Client: The target is a WGR domain-containing protein from Bacillaceae: MKRFEQMELILLPIEQGLIKIYVYGFNSKGAWGRVYAELNESNISIKGYHRKKTIIKALSKLNEKLLNKADS
The starting nanobody is: EVQLVESGGGLVQAGGSLRLSCAASGFTISNYDGYWYRQAPGKEREWVAAIYDDGDTEYADSVKGRFTISRDNSKNTVYLQMNSLKPEDTAVYYCNVDRDKGFEIPEEYWGQGTQVTVSS

Structure prediction before any mutation:
């Protein structure tokens, strides 16, 4: 069953391209949410309970994935 | 067979402590994020704590400073140390783990729950 959800899109242009951040949830204090982050063909998701902290972790996780790809 | 099994629940007086365990079998939890939730009678299930695969932690405001989530990957187990327990902490506690799959649906598992009852 689908539920009505608010979604937020944040665009961060950087030298390597455009980071897209999709934020779902966090509809009330303490409610869970999910953040997706992508750059080019790399993407990650992370679940959390504090919007700002979860966005920061998503960016950190995306960066780690990009560094691992560059090392191969 | 894949399972998460919680243990360590019980009856305890206010001010007391309990340690919950969430043991995984049939899969390795080291690359999963771990979570504890709780549900009191007549209320919605609420998140309590998270431990990420990098070891970072996060807590609901209502338990911050009193509860500690931890993991021991060598024992394939997530823990919740609950100190300074209050009657308001009475609930069934559920363990949940999930693994990041990018835009794909995350791979997740849930435990059966363990009862914690805090008497006044």
């Amino acid at each position: 069953m689908k539920r009505f959800e608010q979604m937020e899109l944040i665009l961060l242009p950087i030298e390597q391209g455009l980071i897209k951040i999709y934020v779902y949830g966090f509809n009330s204090k303490g409610a869970w949410g999910r953040v997706y982050a992508e750059l080019n063909e790399s993407n990650i998701s992370i679940k959390g309970y504090h919007r700002k902290k979860t966005i920061i972790k998503a960016l950190s996780k995306l960066n780690e994935k990009l560094l691992n790809k560059a090392d191969s | 067979e894949v399972q998460l099994v919680e243990s360590g629940g019980g009856l305890v007086q206010a001010g007391g402590s309990l340690r919950l365990s969430c043991a995984a079998s049939g899969f390795t939890i080291s690359n999963y994020d771990g979570y504890w939730y709780r549900q009191a009678p007549g209320k919605e299930r609420e998140w309590v704590a998270a431990i990420y695969d990098d070891g970072d932690t996060e807590y609901a405001d209502s338990v911050k400073g009193r509860f500690t989530i931890s993991r021991d990957n060598s024992k394939n187990t997530v823990y919740l140390q609950m100190n300074s327990l209050k009657p308001e902490d009475t609930a069934v506690y559920y363990c949940n783990v999930d693994r990041d799959k990018g835009f794909e649906i995350p791979e997740e598992y849930w435990g059966q729950g363990t009862q914690v009852t805090v008497s006044s």

Consultant: All structures here are computed, and every change in binding reflects a prediction model's assessment of the variant's interface, not a measurement.

Client: Numbering sequentially along each chain, what does mutating the nanobody's tyrosine 52 to aspartate do?

Consultant: The variant ranks lower. Tyr52, in CDR2, rests against the target's Ile46 and Lys57. With aspartate there, the model cannot place the nanobody reliably, which suggests that a charge near the lysine is no substitute for the ring's broad surface.

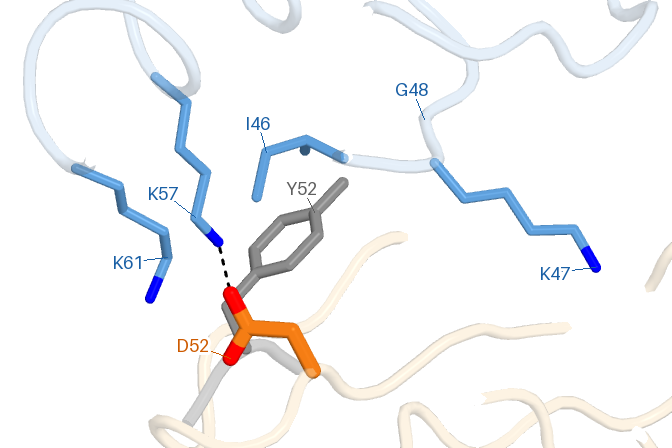
Tyrosine 52 to aspartate near the target's Ile46 and Lys57, with the old side chain gray, the new one orange and target residues blue. Each close-up shows one of several predicted models, with close polar atoms joined by dashes; the text follows the consensus of the predictions, so the two can differ.

Client: What about aspartate 100 to leucine, in CDR3?

Consultant: Predicted affinity holds about level. Asp100 hydrogen-bonds to the side chain and backbone of the target's Ser45 and lies against its Ile44 and Lys61. Leucine trades this for packing on Ser45 and Ile46, while the nanobody's Asp98 loses its salt bridge to the target's Arg34. Nonpolar contact may offset the losses, but the starting design remains the template.

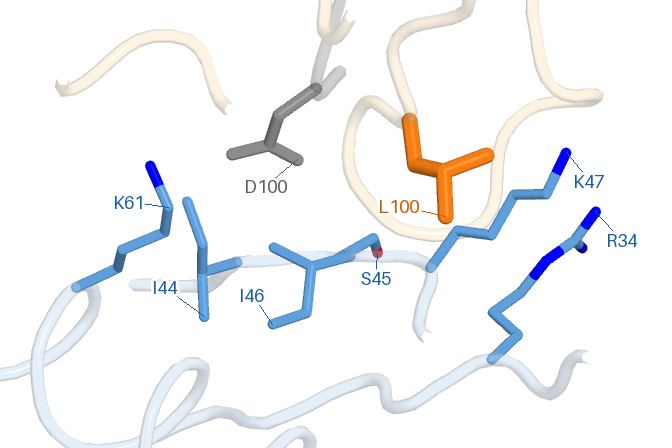
Aspartate 100 to leucine beside the target's Ile44, Ser45, Ile46 and Lys61.

Client: And glycine 102 to alanine?

Consultant: That is expected to hurt. Gly102, also in CDR3, only grazes the target's Tyr36 and its strand from Asn43 to Ser45, yet adding a methyl group leaves the binding mode uncertain. The loop may need glycine's small size or its backbone freedom.

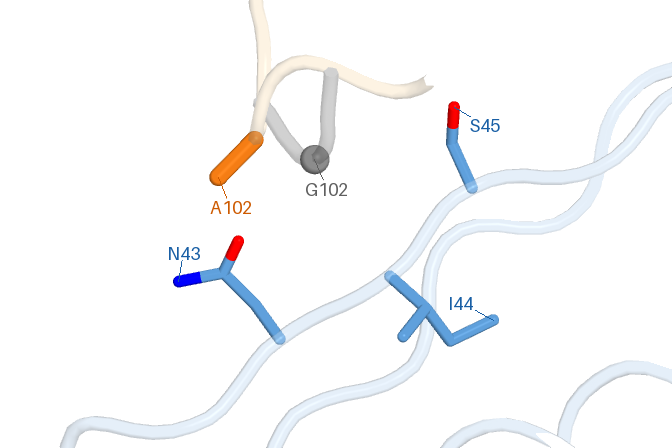
Glycine 102 to alanine next to the target's Asn43, Ile44 and Ser45.

Client: How does glycine 102 to valine fare?

Consultant: It ranks lower too, with no dependable model of the complex. Valine branches right beside the backbone, so it could crowd the target's strand or restrict the loop's shape.

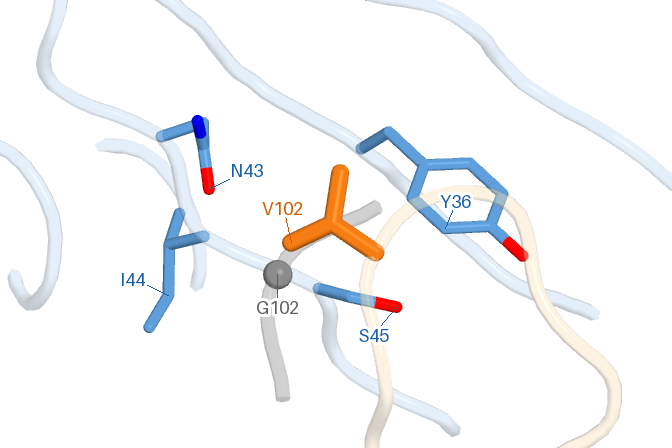
Glycine 102 to valine near the target's Tyr36, Asn43, Ile44 and Ser45.

Client: Suppose the mutation is glycine 102 to serine.

Consultant: Predicted affinity falls, and the docking is again uncertain. Serine is small and polar, so the trouble seems to lie in having a side chain here, rather than in hydrophobicity.

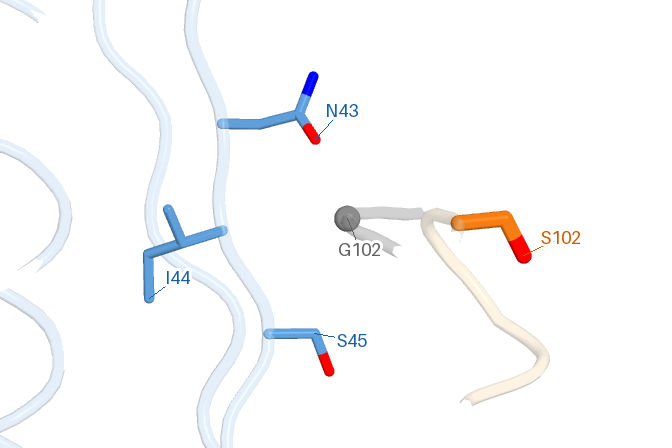
Glycine 102 to serine alongside the target's Asn43, Ile44 and Ser45.

Client: What happens with phenylalanine 103 to valine?

Consultant: The ranking hardly moves. Phe103, in CDR3, lies across the target's Tyr22, Tyr36, Glu38 and Asn43, and its backbone hydrogen-bonds to Asn43. Valine merely brushes Tyr36. The contacts do not explain why so much can be lost at no apparent cost, and the template keeps phenylalanine.

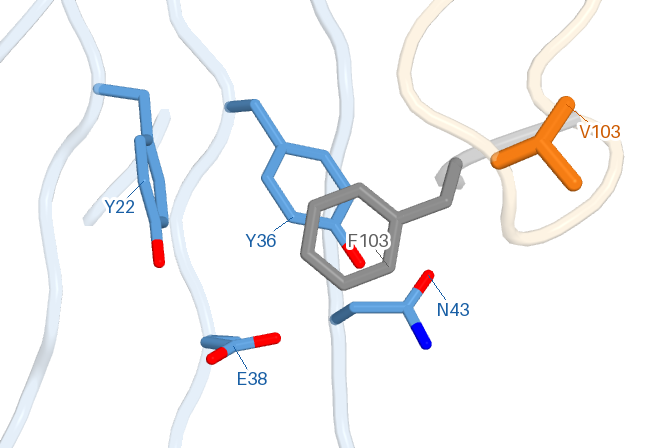
Phenylalanine 103 to valine among the target's Tyr22, Tyr36, Glu38 and Asn43.

Client: Back in CDR2, what about tyrosine 52 to asparagine?

Consultant: This mutation is expected to hurt, and no trustworthy arrangement replaces the ring's packing on the target's Ile46 and Lys57. Asparagine resembles aspartate without the charge, so the missing ring is the likelier problem for both.

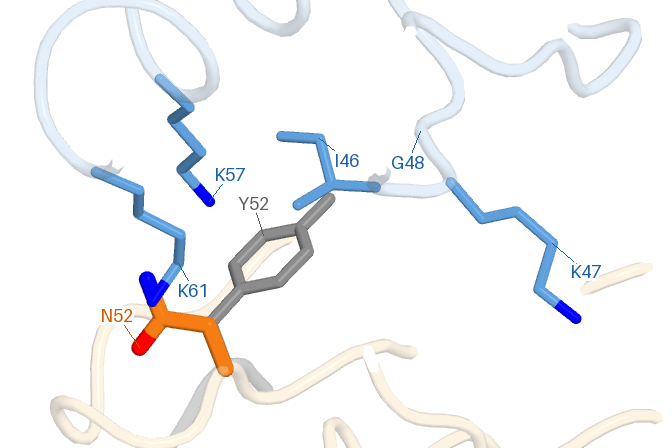
Tyrosine 52 to asparagine near the target's Ile46 and Lys57.

Client: And aspartate 56 to proline?

Consultant: It ranks below the template. Asp56, in CDR2, forms salt bridges with Lys53 and Lys57 on a target helix. Proline removes the charge and constrains the backbone, and either could be why the model finds no convincing fit.

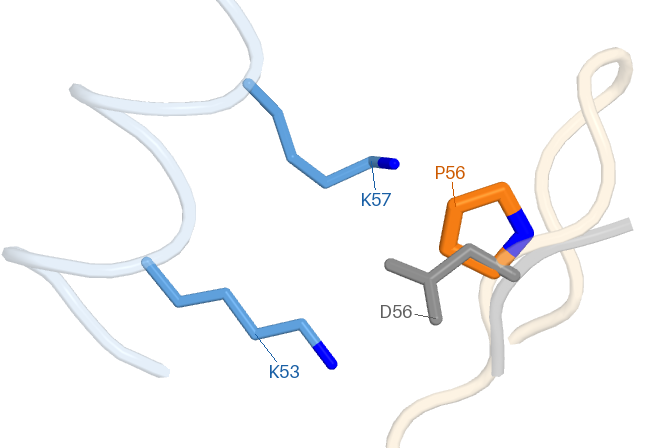
Aspartate 56 to proline, laid onto the template's pose, with the target's Lys53 and Lys57.

Client: What does aspartate 98 to glutamate do?

Consultant: Predicted affinity rises. Asp98, in CDR3, pairs with the target's Arg34, while glutamate keeps that salt bridge and also reaches its Lys47. The extra methylene apparently lets the same charge serve both, outweighing the lost packing of the nanobody's Tyr37 on the target's Tyr49. This variant becomes the template.

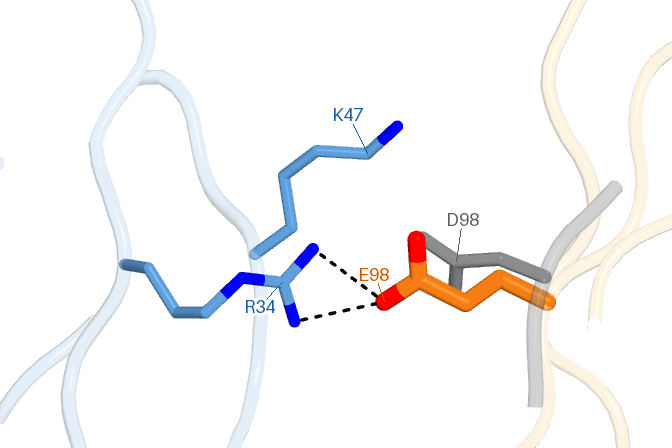
Aspartate 98 to glutamate with the target's Arg34 and Lys47.

Client: On that template, how about aspartate 100 to phenylalanine?

Consultant: It ranks far lower. Phenylalanine cannot make aspartate's side-chain hydrogen bonds to the target's Ser45, and the complex becomes uncertain. Since leucine is tolerated in the starting design, the ring's bulk is a likelier cause than lost polarity, although the templates differ.

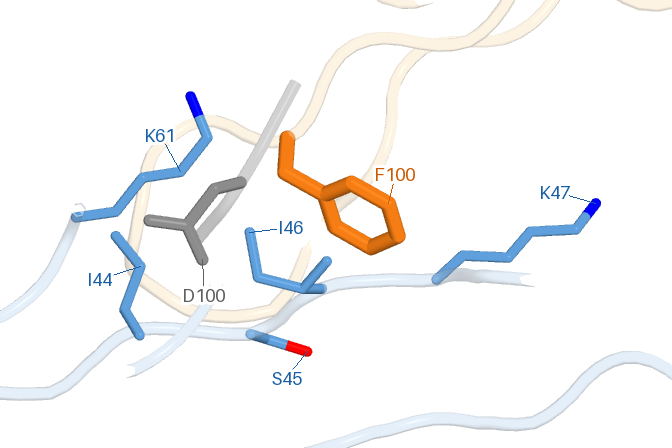
Aspartate 100 to phenylalanine beside the target's Ile44, Ser45, Ile46 and Lys61.

Client: In CDR1, what about aspartate 33 to glutamate?

Consultant: It is expected to make little difference. Asp33 only skims the target's Ile46 and Lys61, whereas glutamate forms a salt bridge with Lys61. Pairing flexible side chains may gain little over leaving them in water. The mutation is not carried forward.

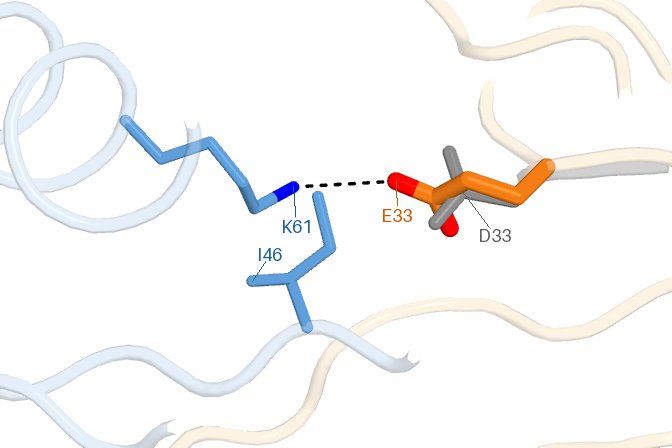
Aspartate 33 to glutamate near the target's Ile46 and Lys61.

Client: And glutamate 98 to arginine?

Consultant: Predicted affinity falls sharply. Glutamate bridges the target's Arg34 and Lys47, and arginine would bring a positive charge up against both. Repulsion is a plausible reason that no reliable complex emerges.

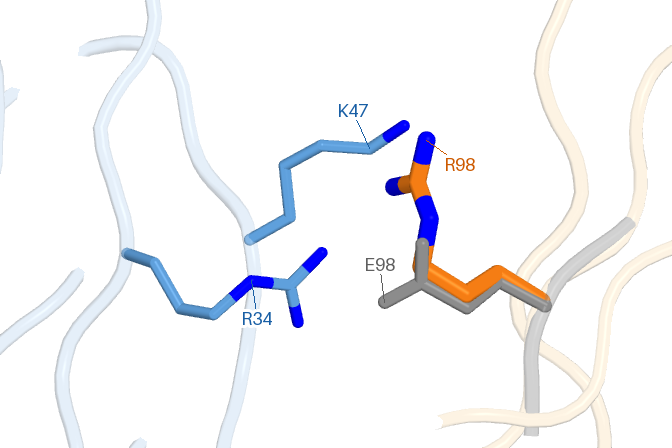
Glutamate 98 to arginine, laid onto the template's pose, with the target's Arg34 and Lys47.

Client: What does phenylalanine 103 to valine do now that Glu98 is present?

Consultant: Here it ranks much lower. The ring that covers the target's Tyr22, Tyr36, Glu38 and Asn43 is gone, and the model no longer settles on a binding mode. The contacts leave the contrast with the starting design unexplained, but it shows that tolerance in one template need not transfer to another.

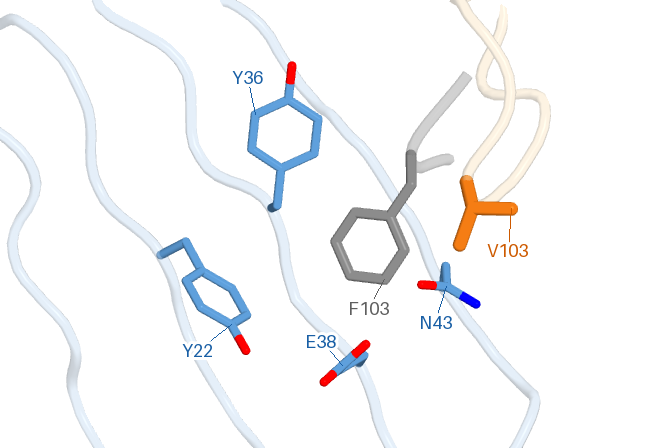
Phenylalanine 103 to valine facing the target's Tyr22, Tyr36, Glu38 and Asn43.

Client: How does tyrosine 52 to isoleucine compare?

Consultant: It is expected to hurt badly. Isoleucine is hydrophobic, but gives no credible replacement for tyrosine's packing on the target's Ile46 and Lys57. Together with aspartate and asparagine, this points to a need for the ring's reach or flat shape.

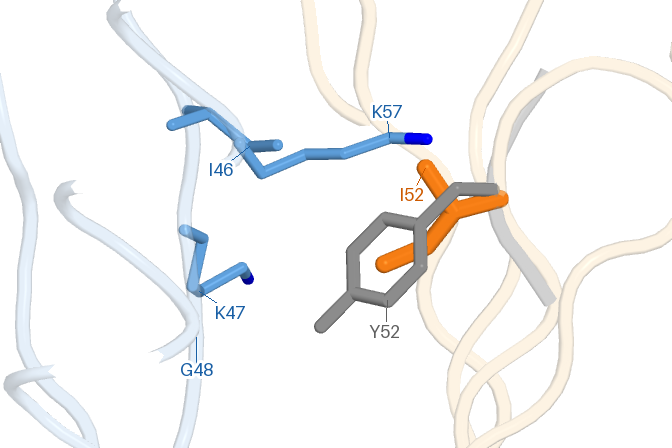
Tyrosine 52 to isoleucine near the target's Ile46 and Lys57.

Client: What about tyrosine 35 to aspartate together with aspartate 100 to asparagine?

Consultant: The pair ranks higher. Tyr35, in CDR1, packs against the target's Lys47 and Tyr49 and bonds to the Lys47 backbone, while Asp35 hydrogen-bonds to Tyr49 instead. Asn100 gives up aspartate's bonds to the target's Ser45, but bonds to Arg34 and packs against Ser45 and Ile46.

Elsewhere, the nanobody's Gly102 backbone now bonds to Ser45, its Ala50 meets Tyr49, and its Asp61 pairs with the target's Lys29. The interface seems to resettle, and neither mutation can be credited alone. Both enter the template.

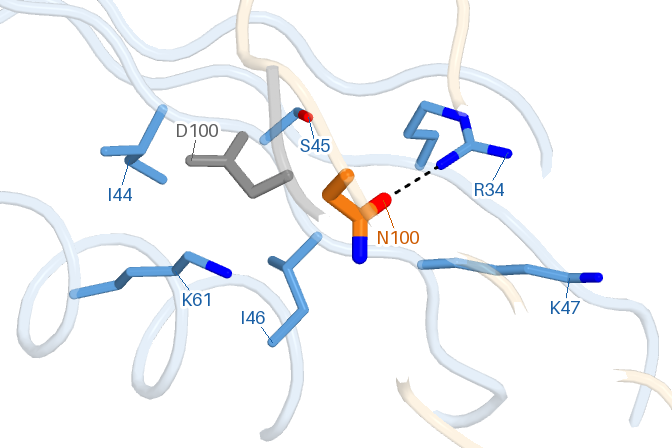
Aspartate 100 to asparagine with the target's Arg34, Ser45 and Ile46.

Client: From there, what does alanine 50 to phenylalanine do?

Consultant: Predicted affinity rises. Ala50, in CDR2, contacts only the target's Tyr49, while phenylalanine also reaches Lys47, perhaps using room vacated by the nanobody's Tyr35. A ring suits both an aromatic neighbor and a lysine's hydrocarbon stem. The nanobody's Asp35 gains a salt bridge to Lys47 as its Tyr37 loses a hydrogen bond there, and its Trp47 now touches the target's Gly30. Phe50 joins the template.

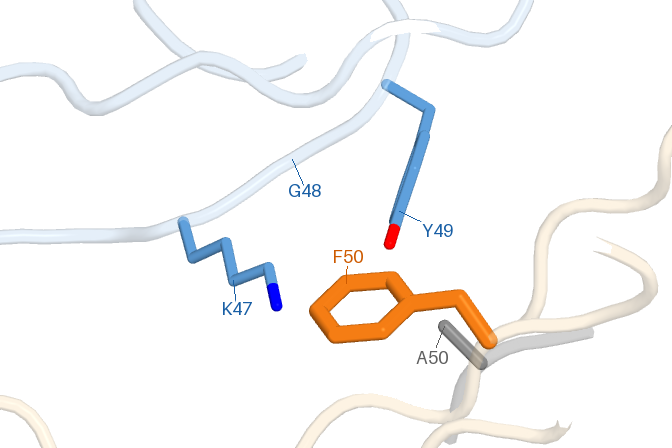
Alanine 50 to phenylalanine beside the target's Lys47, Gly48 and Tyr49.

Client: And glycine 102 to leucine on this template?

Consultant: The variant ranks far lower. Leucine leans on the target's Asn43, but glycine's backbone bond to Ser45 disappears. The nanobody's Phe103 also loses its bond to Asn43 and its contact with the target's Glu38. The side chain probably displaces the loop, and a new salt bridge from the nanobody's Asp53 to the target's Lys61 does not compensate.

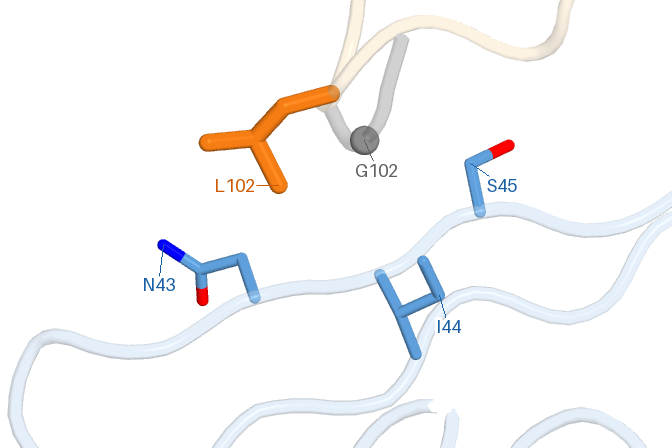
Glycine 102 to leucine next to the target's Asn43, Ile44 and Ser45.

Client: What about tyrosine 52 to aspartate combined with glycine 102 to tyrosine?

Consultant: Together they are expected to hurt a great deal. Tyr52, which by now packs on the target's Lys53 and Lys57, gives way to a salt bridge with Lys57, and the nanobody's Asp56 loses its bridge to Lys53. Tyr102 touches the target's Tyr36, Asn43 and Ile44 and hydrogen-bonds to Glu38, but forfeits the backbone bond to Ser45. Either mutation could be responsible, and the added contacts do not make up for the damage.

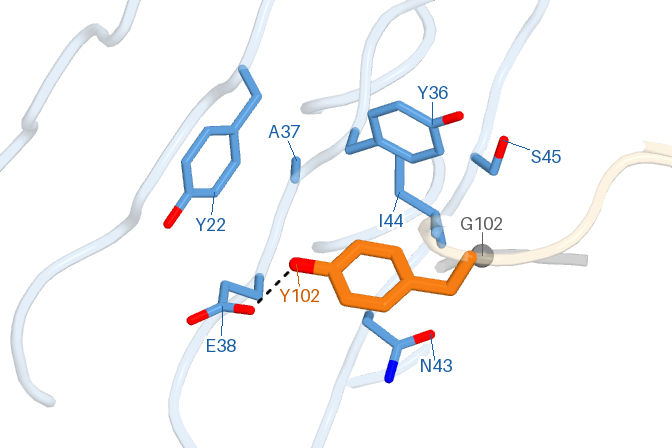
Glycine 102 to tyrosine among the target's Tyr36, Glu38, Asn43 and Ile44.

Client: And asparagine 100 to aspartate with glycine 102 to glutamate?

Consultant: Predicted affinity falls steeply. Both new acids pair with the target's Lys65, and Asp100 bonds to the Ser45 backbone. However, Asn100's bond in this template to the target's Lys47 backbone is lost, as is Gly102's to Ser45. The nanobody's Glu98 also lets go of Lys47, and its Phe103 leaves the target's Tyr22 and Tyr36. CDR3 appears drawn out of position, though the mutations' effects cannot be separated.

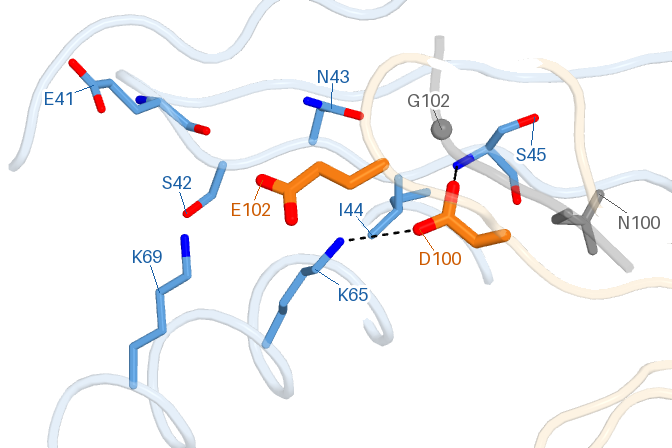
Asparagine 100 to aspartate and glycine 102 to glutamate near the target's Ile44, Ser45 and Lys65.

Client: Which design comes out best overall?

Consultant: The one carrying tyrosine 35 to aspartate, alanine 50 to phenylalanine, aspartate 98 to glutamate and aspartate 100 to asparagine. It ranks far higher than the start, and its interface is predicted with confidence.
Its sequence is: EVQLVESGGGLVQAGGSLRLSCAASGFTISNYDGDWYRQAPGKEREWVAFIYDDGDTEYADSVKGRFTISRDNSKNTVYLQMNSLKPEDTAVYYCNVERNKGFEIPEEYWGQGTQVTVSS

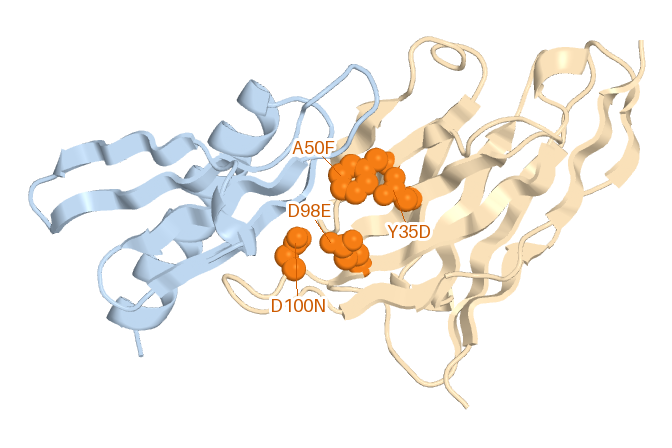
The final complex, with the target pale blue, the nanobody pale orange and side chains that differ from the start as orange spheres.

Client: So what does this target want from a binder?

Consultant: The predictions favor well-placed acids against its basic residues. The nanobody's Glu98 spans the target's Arg34 and Lys47, Asp35 also meets Lys47, and Asp54 and Asp56 engage the helix bearing Lys53 and Lys57. They favor aromatic rings as well: Phe50 on the target's Lys47 and Tyr49, Tyr52 along Lys53 and Lys57, and Phe103 over Tyr22 and Tyr36. Against the target's strand around Ser45, they prefer glycine at 102 and a modest side chain at 100, with asparagine in the best design.

They disfavor every side chain tried at the nanobody's position 102, smaller residues at 52, proline at 56, a positive charge at 98 and a bulky ring at 100, while shrinking Phe103 is risky. Extra salt bridges to the target's Lys61 or Lys65 bring no predicted gain in these variants, so keeping the central contacts intact appears to matter more.